A binder for this site on the CENP-V/GFA domain-containing protein has to grip a surface made mostly of loops. Many of its side chains are charged or polar and already well served by water, while the nonpolar footholds are small and scattered. Any contact has to repay the cost of displacing that water and of holding a loop still.

Target sequence: MRGSCLCEAVEYEVSRLDSPIQHCSCRTCRKAHAAAFNTAAEVLRENFRWTKGEDCLKSYESSPGKLRYFCGTCGTQLVAQREESEVVILRVATLDDDPKQEPVHQIWSSHSVPWLKYGPEITAYPEWAPEAE

The binder is a nanobody (VHH), with this starting sequence: QVQLVESGGALVQPGGSLRLSCAASGFTVSKAINRWYRQAPGKEREWVAGIIPYSGDTSYEDSVEGRFTISRDDARNTVYLQMNSLKPEDTAVYYCAAIIRQRAEGHEIYWGQGTQVTVSS

Here is the predicted structure of the unmutated complex.
Amino acid sequence: MRGSCLCEAVEYEVSRLDSPIQHCSCRTCRKAHAAAFNTAAEVLRENFRWTKGEDCLKSYESSPGKLRYFCGTCGTQLVAQREESEVVILRVATLDDDPKQEPVHQIWSSHSVPWLKYGPEITAYPEWAPEAE
Amino acid sequence: QVQLVESGGALVQPGGSLRLSCAASGFTVSKAINRWYRQAPGKEREWVAGIIPYSGDTSYEDSVEGRFTISRDDARNTVYLQMNSLKPEDTAVYYCAAIIRQRAEGHEIYWGQGTQVTVSS
């Protein structure tokens, strides 16, 4: 699967998604994406590569150790990544190819905006999804 | 404490079958990224198969697709690798791995000790 920023200066390739697609409605995601929620999936670092324009990327450290990467030309948010994490968090809406998956749940639904009526029934967690433990 | 314990490695003839098991404790396998890797002597560890959390969608390295099947048993908290039509080039130490979210966006990888699979020519 291939993806790109709005101006196409930055391109990437993803071999597969390593988690289901989910929405995050936390305040940080809403601000960072200028949207009611962020739509994301986990991708193992070995399954992700920049194919064009990696030197055009900028980043913002939204919390200690978490970087949000975006195109320095057009501002498109592409991935977020914690230092030493085995995954990147892909902004799935930047894919140019269909991942052939649907969102399965929403996190931080307690921080959702009151003016959005989201139609699909998916599992909504008030905060983070339960950890694997 | 996260723990992964592989079993089922053996010596088999070409064309034979084996089923590897990875018993997990300290986390729930259905909520983690679970993978099998292998390492042949003198080579780098390579990915073989994966199963993603929740949906359980599976993926395979090209040389094993159609021969190997990853699965998980949520009731037993165990991940499996069914290996069919084994070839001498499948000879390796096989490792299970779990990538587990320890923080909101922080994922860590945990490894088992490995189990030896030998396919005699």

Residues are numbered sequentially along each chain, without an antibody numbering scheme. All structures and binding effects described here are computed predictions, and none is an experimental measurement. Each trial mutates the parent, meaning the best design up to that point, and is compared with it.

## Trial 1: Q102R

Gln102, in the binder's CDR3, only grazes the target's Glu131 and Glu133. Q102R puts a longer, positively charged side chain there. The variant comes out behind in the prediction, so the starting design remains the parent. No reliable bound pose emerges, which leaves the cause unclear. Nearby acidic residues are evidently not enough to make an arginine useful.

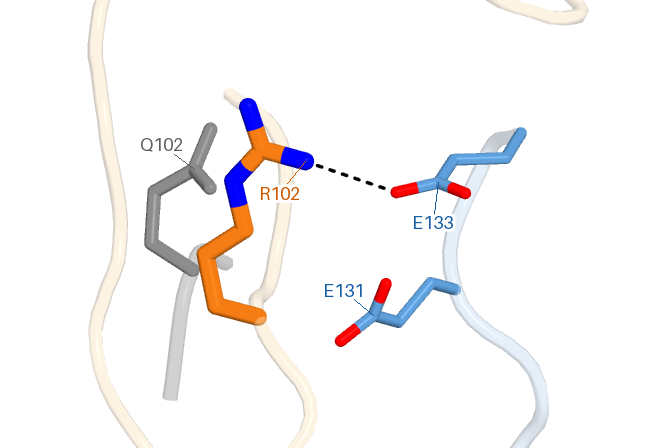
Q102R beside target Glu131 and Glu133, with the old side chain in gray, the new one in orange and the target's residues in blue. Here and below, any dashes link polar atoms that lie close in one sampled model; only those that persist from model to model count as bonds in the text.

## Trial 2: I52Q

Ile52 of CDR2 rests against the target's Asp18 and Ser19, and I52Q trades its branched hydrocarbon for a polar amide. Computed binding goes down, and isoleucine stays. The variant cannot be placed on the target with confidence. Although both neighbours are polar, isoleucine probably fits against their backbone and carbon atoms in a way that a more flexible, water-loving glutamine does not.

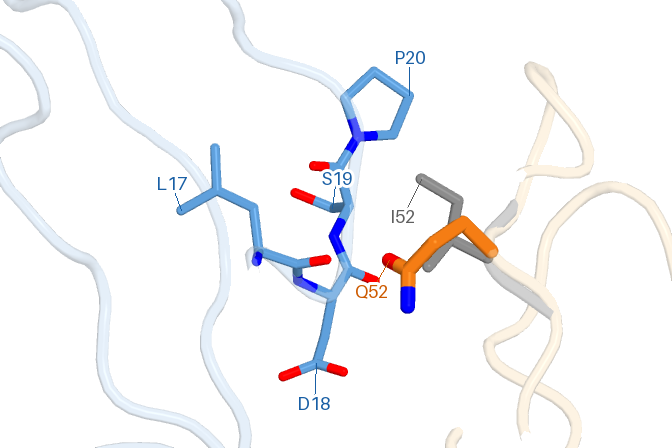
I52Q laid onto the parent's pose, with target Leu17, Asp18, Ser19 and Pro20.

## Trial 3: A104I

A104I enlarges a CDR3 alanine that has no lasting contact with the target. The mutation is predicted to diminish binding and is dropped. The modelled complex is too uncertain to show new contacts. Since no steady contact is given up, the trouble may lie in what is added: a bulky, beta-branched side chain could crowd its surroundings or alter the shape of the loop.

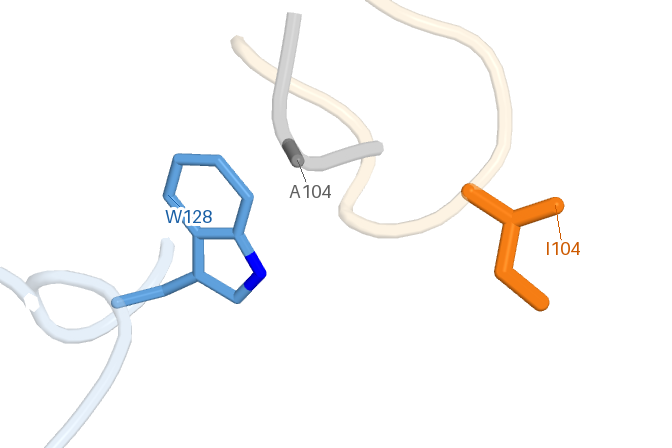
A104I superimposed on the parent's pose, near target Trp128.

## Trial 4: R101W

In CDR3, Arg101 hydrogen bonds to the backbone of the target's Ala129 and Pro130. R101W replaces it with a large aromatic side chain. In the model this variant scores below the parent, which keeps its arginine. There is no dependable pose to inspect, but a rigid indole ring may be hard to accommodate where a slender, flexible chain lies along the target backbone.

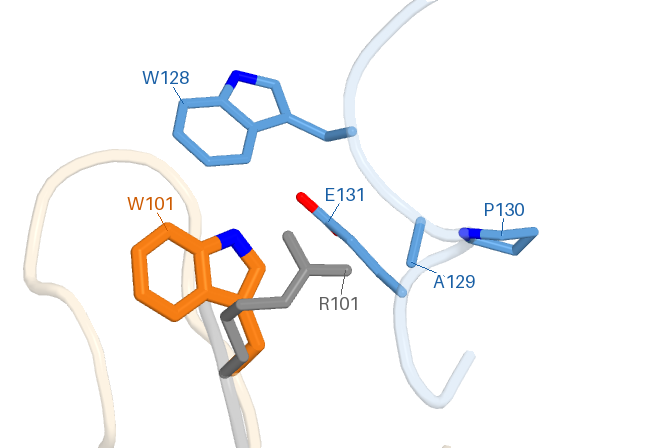
R101W laid onto the parent's pose, with target Trp128, Ala129, Pro130 and Glu131.

## Trial 5: S59L

Ser59 of CDR2 lies against the target's Arg16 and hydrogen bonds to it. S59L makes the position larger and nonpolar. The change is predicted to be harmful and is not kept. How the variant would sit on the target is unresolved. Leucine has no hydroxyl to offer the arginine and takes up more room, and either difference could account for the loss.

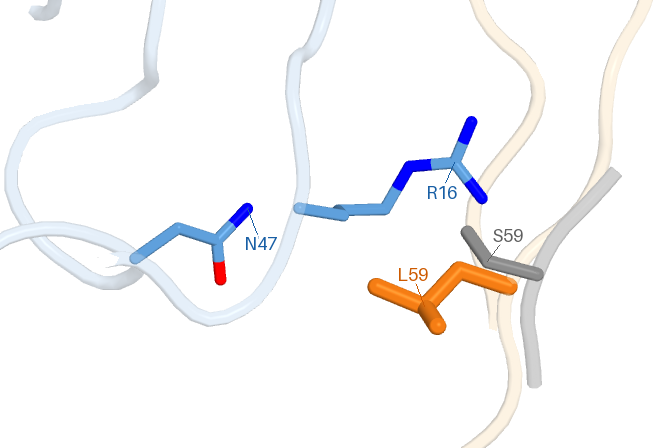
S59L with target Arg16 and Asn47.

## Trial 6: A104P

A104P puts proline in place of Ala104, the CDR3 residue with no regular partner on the target. This variant comes out behind in the prediction, and alanine is retained. It yields no trustworthy pose. Proline restricts the backbone and removes its amide hydrogen. Taken with A104I, the result suggests that this part of the loop needs a small residue that leaves it some conformational freedom.

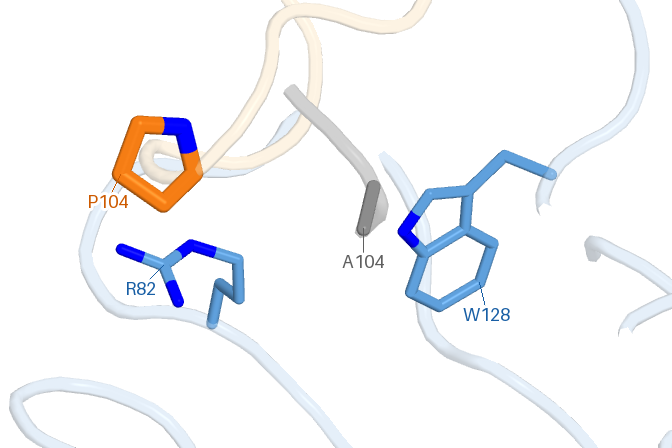
A104P superimposed on the parent's pose, with target Arg82 and Trp128.

## Trial 7: I33V

Ile33 in CDR1 presses against the target's Asp18. I33V shortens it by one carbon while keeping it branched and nonpolar. Computed binding goes down, leaving the parent unchanged. The bound arrangement becomes uncertain, so the explanation is tentative: valine may fall just short of the surface that isoleucine reaches. Even a conservative substitution can matter when a contact depends on length.

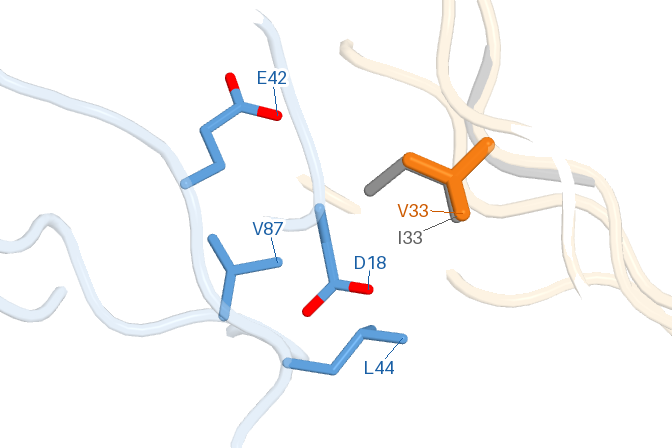
I33V laid onto the parent's pose, with target Asp18, Glu42, Leu44 and Val87.

## Trial 8: R101K

R101K keeps the positive charge at this CDR3 position but replaces the arginine that hydrogen bonds to the backbone of target Ala129 and Pro130. The mutation is predicted to be harmless, with about the same result as the parent, and is not adopted. Lys101 makes no steady contact with the target, so those hydrogen bonds appear dispensable. The penalty for tryptophan is therefore more likely to come from its bulk or its lack of charge.

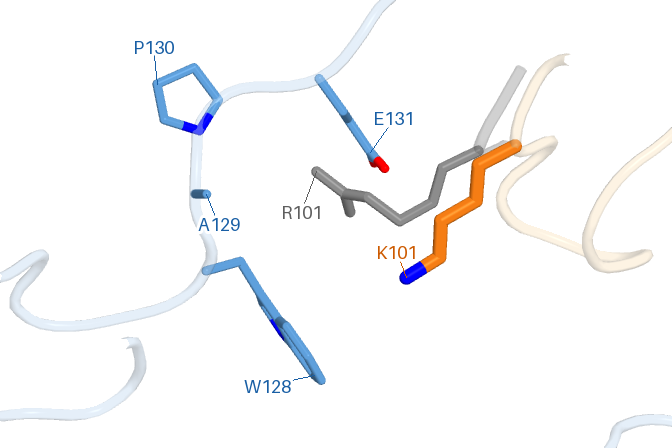
R101K with target Trp128, Ala129, Pro130 and Glu131.

## Trial 9: I109R

Ile109, late in CDR3, leans on the target's Glu86. I109R exchanges it for a long, positively charged side chain. Computed binding goes up, and this variant becomes the parent. Arg109 still lies against Glu86 and now forms salt bridges with both that residue and the target's Glu46. The likely advantage is that arginine preserves the packing with its hydrocarbon stem while its guanidinium tip pairs with carboxylates, which isoleucine cannot do.

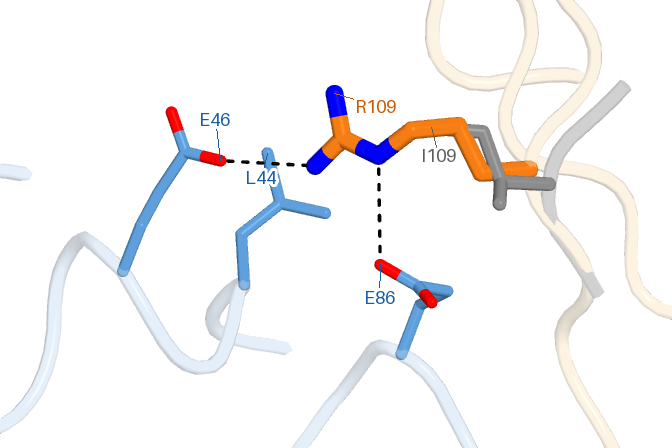
I109R with target Leu44, Glu46 and Glu86.

## Trial 10: R35K

Arg35 of CDR1 has mixed surroundings on the target: it packs against Leu44, forms a salt bridge with Glu46 and sits close to the like charge of Arg16. R35K keeps the charge on a shorter chain. The variant comes out far behind in the prediction and is discarded. No convincing pose is found. Positive charge alone clearly does not satisfy this position, and lysine's more concentrated charge may be harder to tolerate near Leu44 and Arg16.

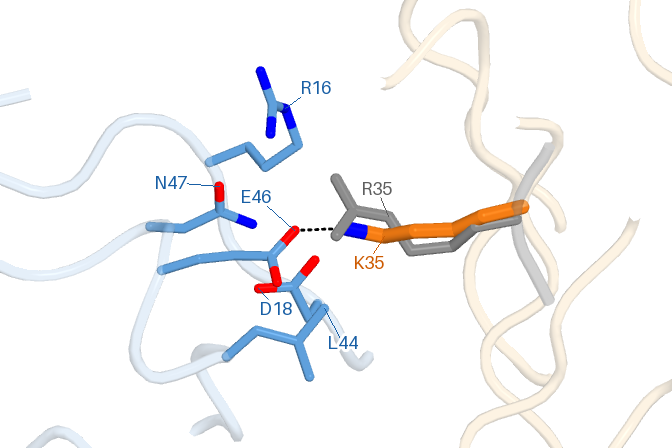
R35K with target Arg16, Asp18, Leu44, Glu46 and Asn47.

## Trial 11: H107T

His107 in CDR3 hydrogen bonds to the target's Glu42 and packs against Glu42 and Val87. Its backbone also hydrogen bonds to target Ser85 and to the backbone of Glu86. H107T substitutes a smaller, beta-branched polar residue. Computed binding goes down sharply, so histidine stays. The variant has no well-defined position on the target. Threonine probably cannot match the ring's reach or its packing surface, and losing these may also unsettle the backbone pairing.

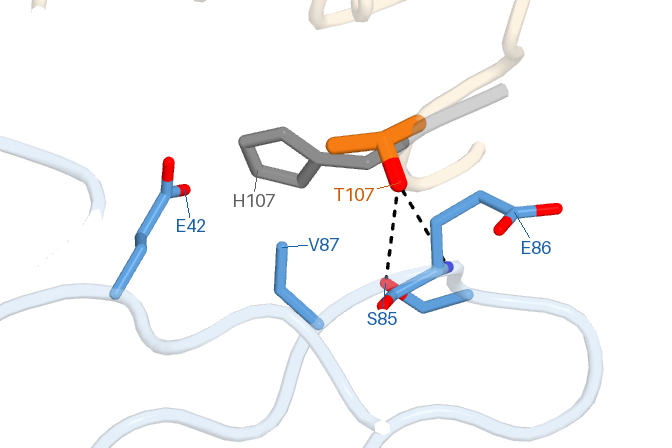
H107T with target Glu42, Ser85, Glu86 and Val87.

## Trial 12: R109N

R109N puts a short, neutral amide in place of the CDR3 arginine that bridges to target Glu46 and Glu86 and lies along the latter. In the model it scores far below the parent, and Arg109 is kept. The pose is too doubtful to read, but asparagine cannot form salt bridges and has little hydrocarbon for packing. It plausibly gives up both of arginine's contributions.

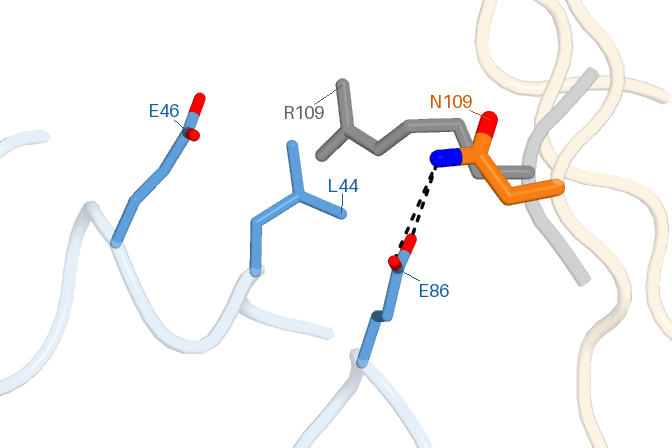
R109N with target Leu44, Glu46 and Glu86.

## Trial 13: T28R

Thr28 of CDR1 hydrogen bonds to the backbone of the target's Ala132 through both its side chain and its own backbone. T28R introduces a long cation here. Computed binding is essentially unchanged, and the parent keeps threonine. Arg28 only brushes Ala132 and finds no salt bridge on this acidic stretch. The hydrogen bonds disappear at no evident cost, perhaps because water replaces them easily near the end of the target chain.

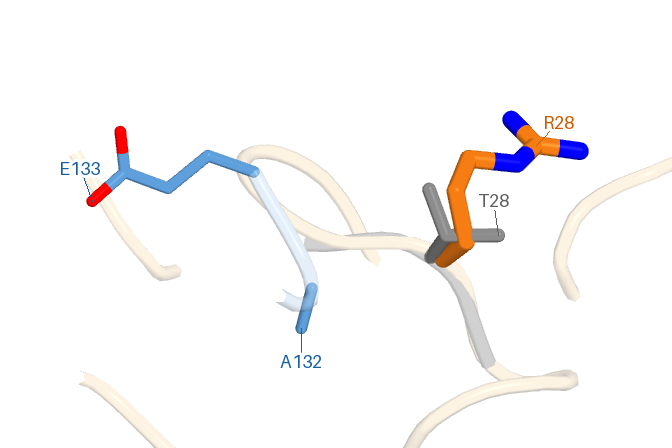
T28R with target Ala132 and Glu133.

## Trial 14: E108K

Glu108 in CDR3 makes only glancing contact with the target's Glu86. E108K reverses its charge. The mutation is predicted to boost binding, and the parent becomes E108K+I109R. Lys108 touches Glu86 just as lightly, so direct contacts do not explain the gain. Longer-range electrostatics is a reasonable guess, since a negative charge beside an acidic target loop gives way to a positive one.

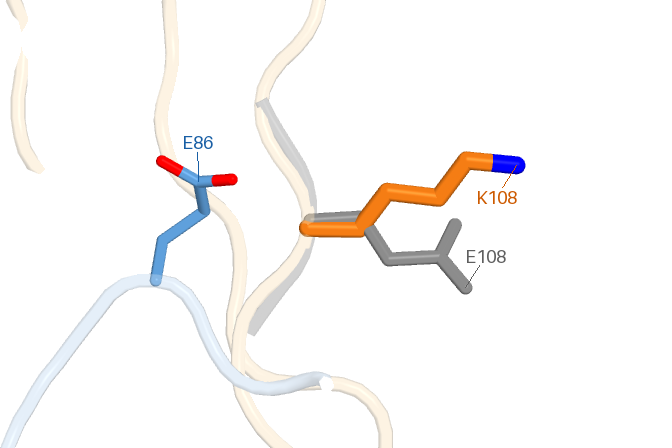
E108K with target Glu86.

## Trial 15: R35L

R35L places a nonpolar side chain at the CDR1 position where arginine touches target Leu44, pairs with Glu46 and lies near Arg16. The variant comes out about level in the prediction, and Arg35 remains. Leu35 keeps the contact with Leu44, while both the salt bridge and the like-charge encounter disappear. Those changes may roughly cancel. Lysine, by comparison, might retain the repulsion while packing and pairing less well than arginine.

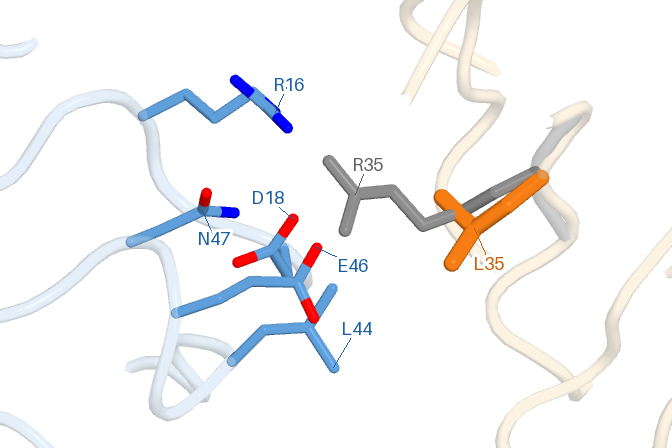
R35L with target Arg16, Asp18, Leu44, Glu46 and Asn47.

## Trial 16: K31Y

In the current parent, Lys31 of CDR1 lies against the target's Glu131 and Ala132. K31Y swaps its charged chain for a neutral aromatic ring. The variant comes out ahead in the prediction, making K31Y+E108K+I109R the parent. Tyr31 keeps those contacts and extends to target Pro130. Elsewhere, binder Tyr54 gains packing against target Ala129, and binder Ile100 against target Glu133. The broad ring probably gives the target's C-terminal stretch a better surface to settle on, and the lysine has no salt bridge to lose.

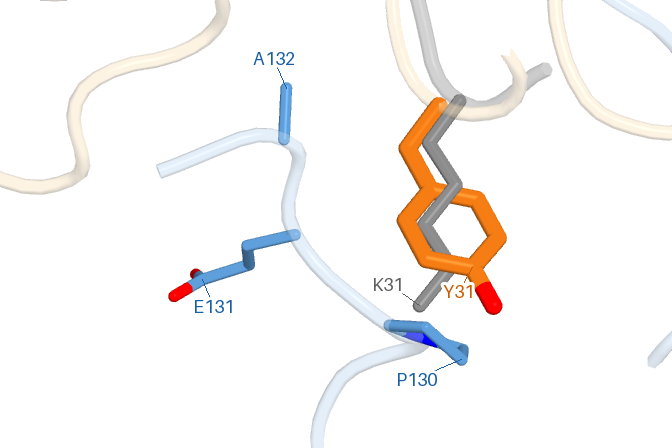
K31Y with target Pro130, Glu131 and Ala132.

## Trial 17: Q102D

Gln102 of CDR3 now hydrogen bonds to the target's Glu133. Q102D shortens the side chain and makes it negative. The mutation is predicted to be neither helpful nor harmful, and glutamine stays. Asp102 has no persistent target contact, which suggests that the hydrogen bond is worth little. Simple charge matching does not explain why aspartate is tolerated here and arginine is not, although they are tested in different parents.

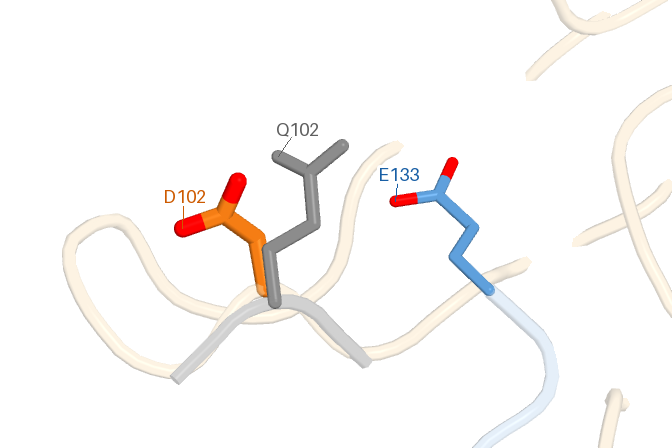
Q102D with target Glu133.

## Trial 18: R109N

R109N is applied to a parent that now carries Tyr31 and Lys108. In this parent, Arg109 of CDR3 still forms salt bridges with target Glu46 and Glu86 and rests on Glu86. Computed binding goes down steeply, and arginine is retained. This time the pose can be read: Asn109 touches Glu86, but the salt bridges are gone. Their loss is the likely cause, and the neighbouring Lys108 does not make up for it.

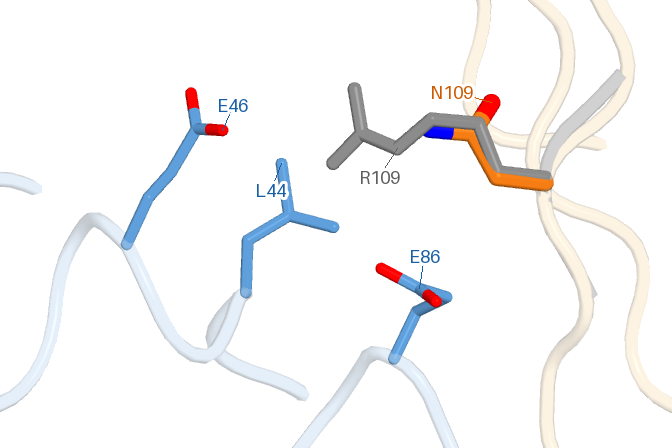
R109N beside target Leu44, Glu46 and Glu86.

## The resulting design

The best design overall is K31Y+E108K+I109R, which comes out far ahead of the starting design in the prediction and has a confidently modelled interface.

Final sequence: QVQLVESGGALVQPGGSLRLSCAASGFTVSYAINRWYRQAPGKEREWVAGIIPYSGDTSYEDSVEGRFTISRDDARNTVYLQMNSLKPEDTAVYYCAAIIRQRAEGHKRYWGQGTQVTVSS

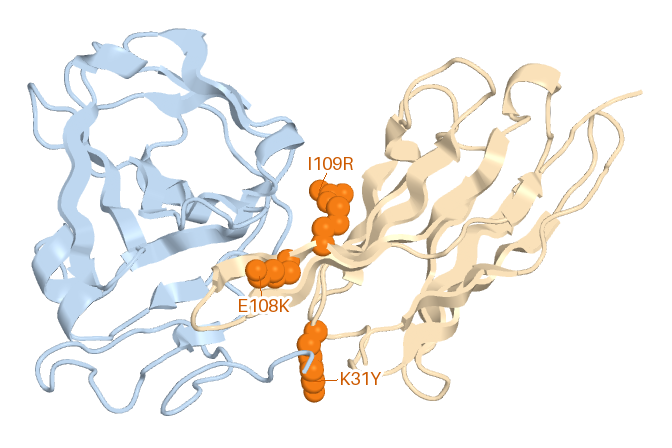
The whole final complex, with the target in pale blue, the binder in pale orange and the side chains of K31Y+E108K+I109R as orange spheres.

## What this target wants from a binder

The predictions favor a CDR3 anchored by His107 and Arg109. Histidine at 107 combines hydrogen bonding and packing at target Glu42 and Val87, while arginine at 109 has the reach and charge to pair with target Glu46 and Glu86. Next to them, lysine is preferred to glutamate at binder position 108, even without a close contact.

In the other loops, the predictions favor close packing, even against polar target residues. Tyrosine at binder position 31 suits the target's Pro130 to Ala132 stretch, and isoleucines at 33 and 52 suit the loop around target Asp18. Binder position 35 accepts arginine or leucine against target Leu44. The binder's small Ser59 and Ala104 fare better than the replacements tried. There is some latitude at binder positions 28, 101 and 102, where arginine, lysine and aspartate, respectively, leave computed binding about the same.

The largest predicted penalties come from threonine at 107, asparagine at 109 and lysine at 35. The predictions also argue against shortening Ile33, making Ile52 polar, and placing leucine at 59, tryptophan at 101, arginine at 102, or isoleucine or proline at 104. Acidic as this site is, they favor added positive charge only at particular positions, here the ones beside the target's Glu86.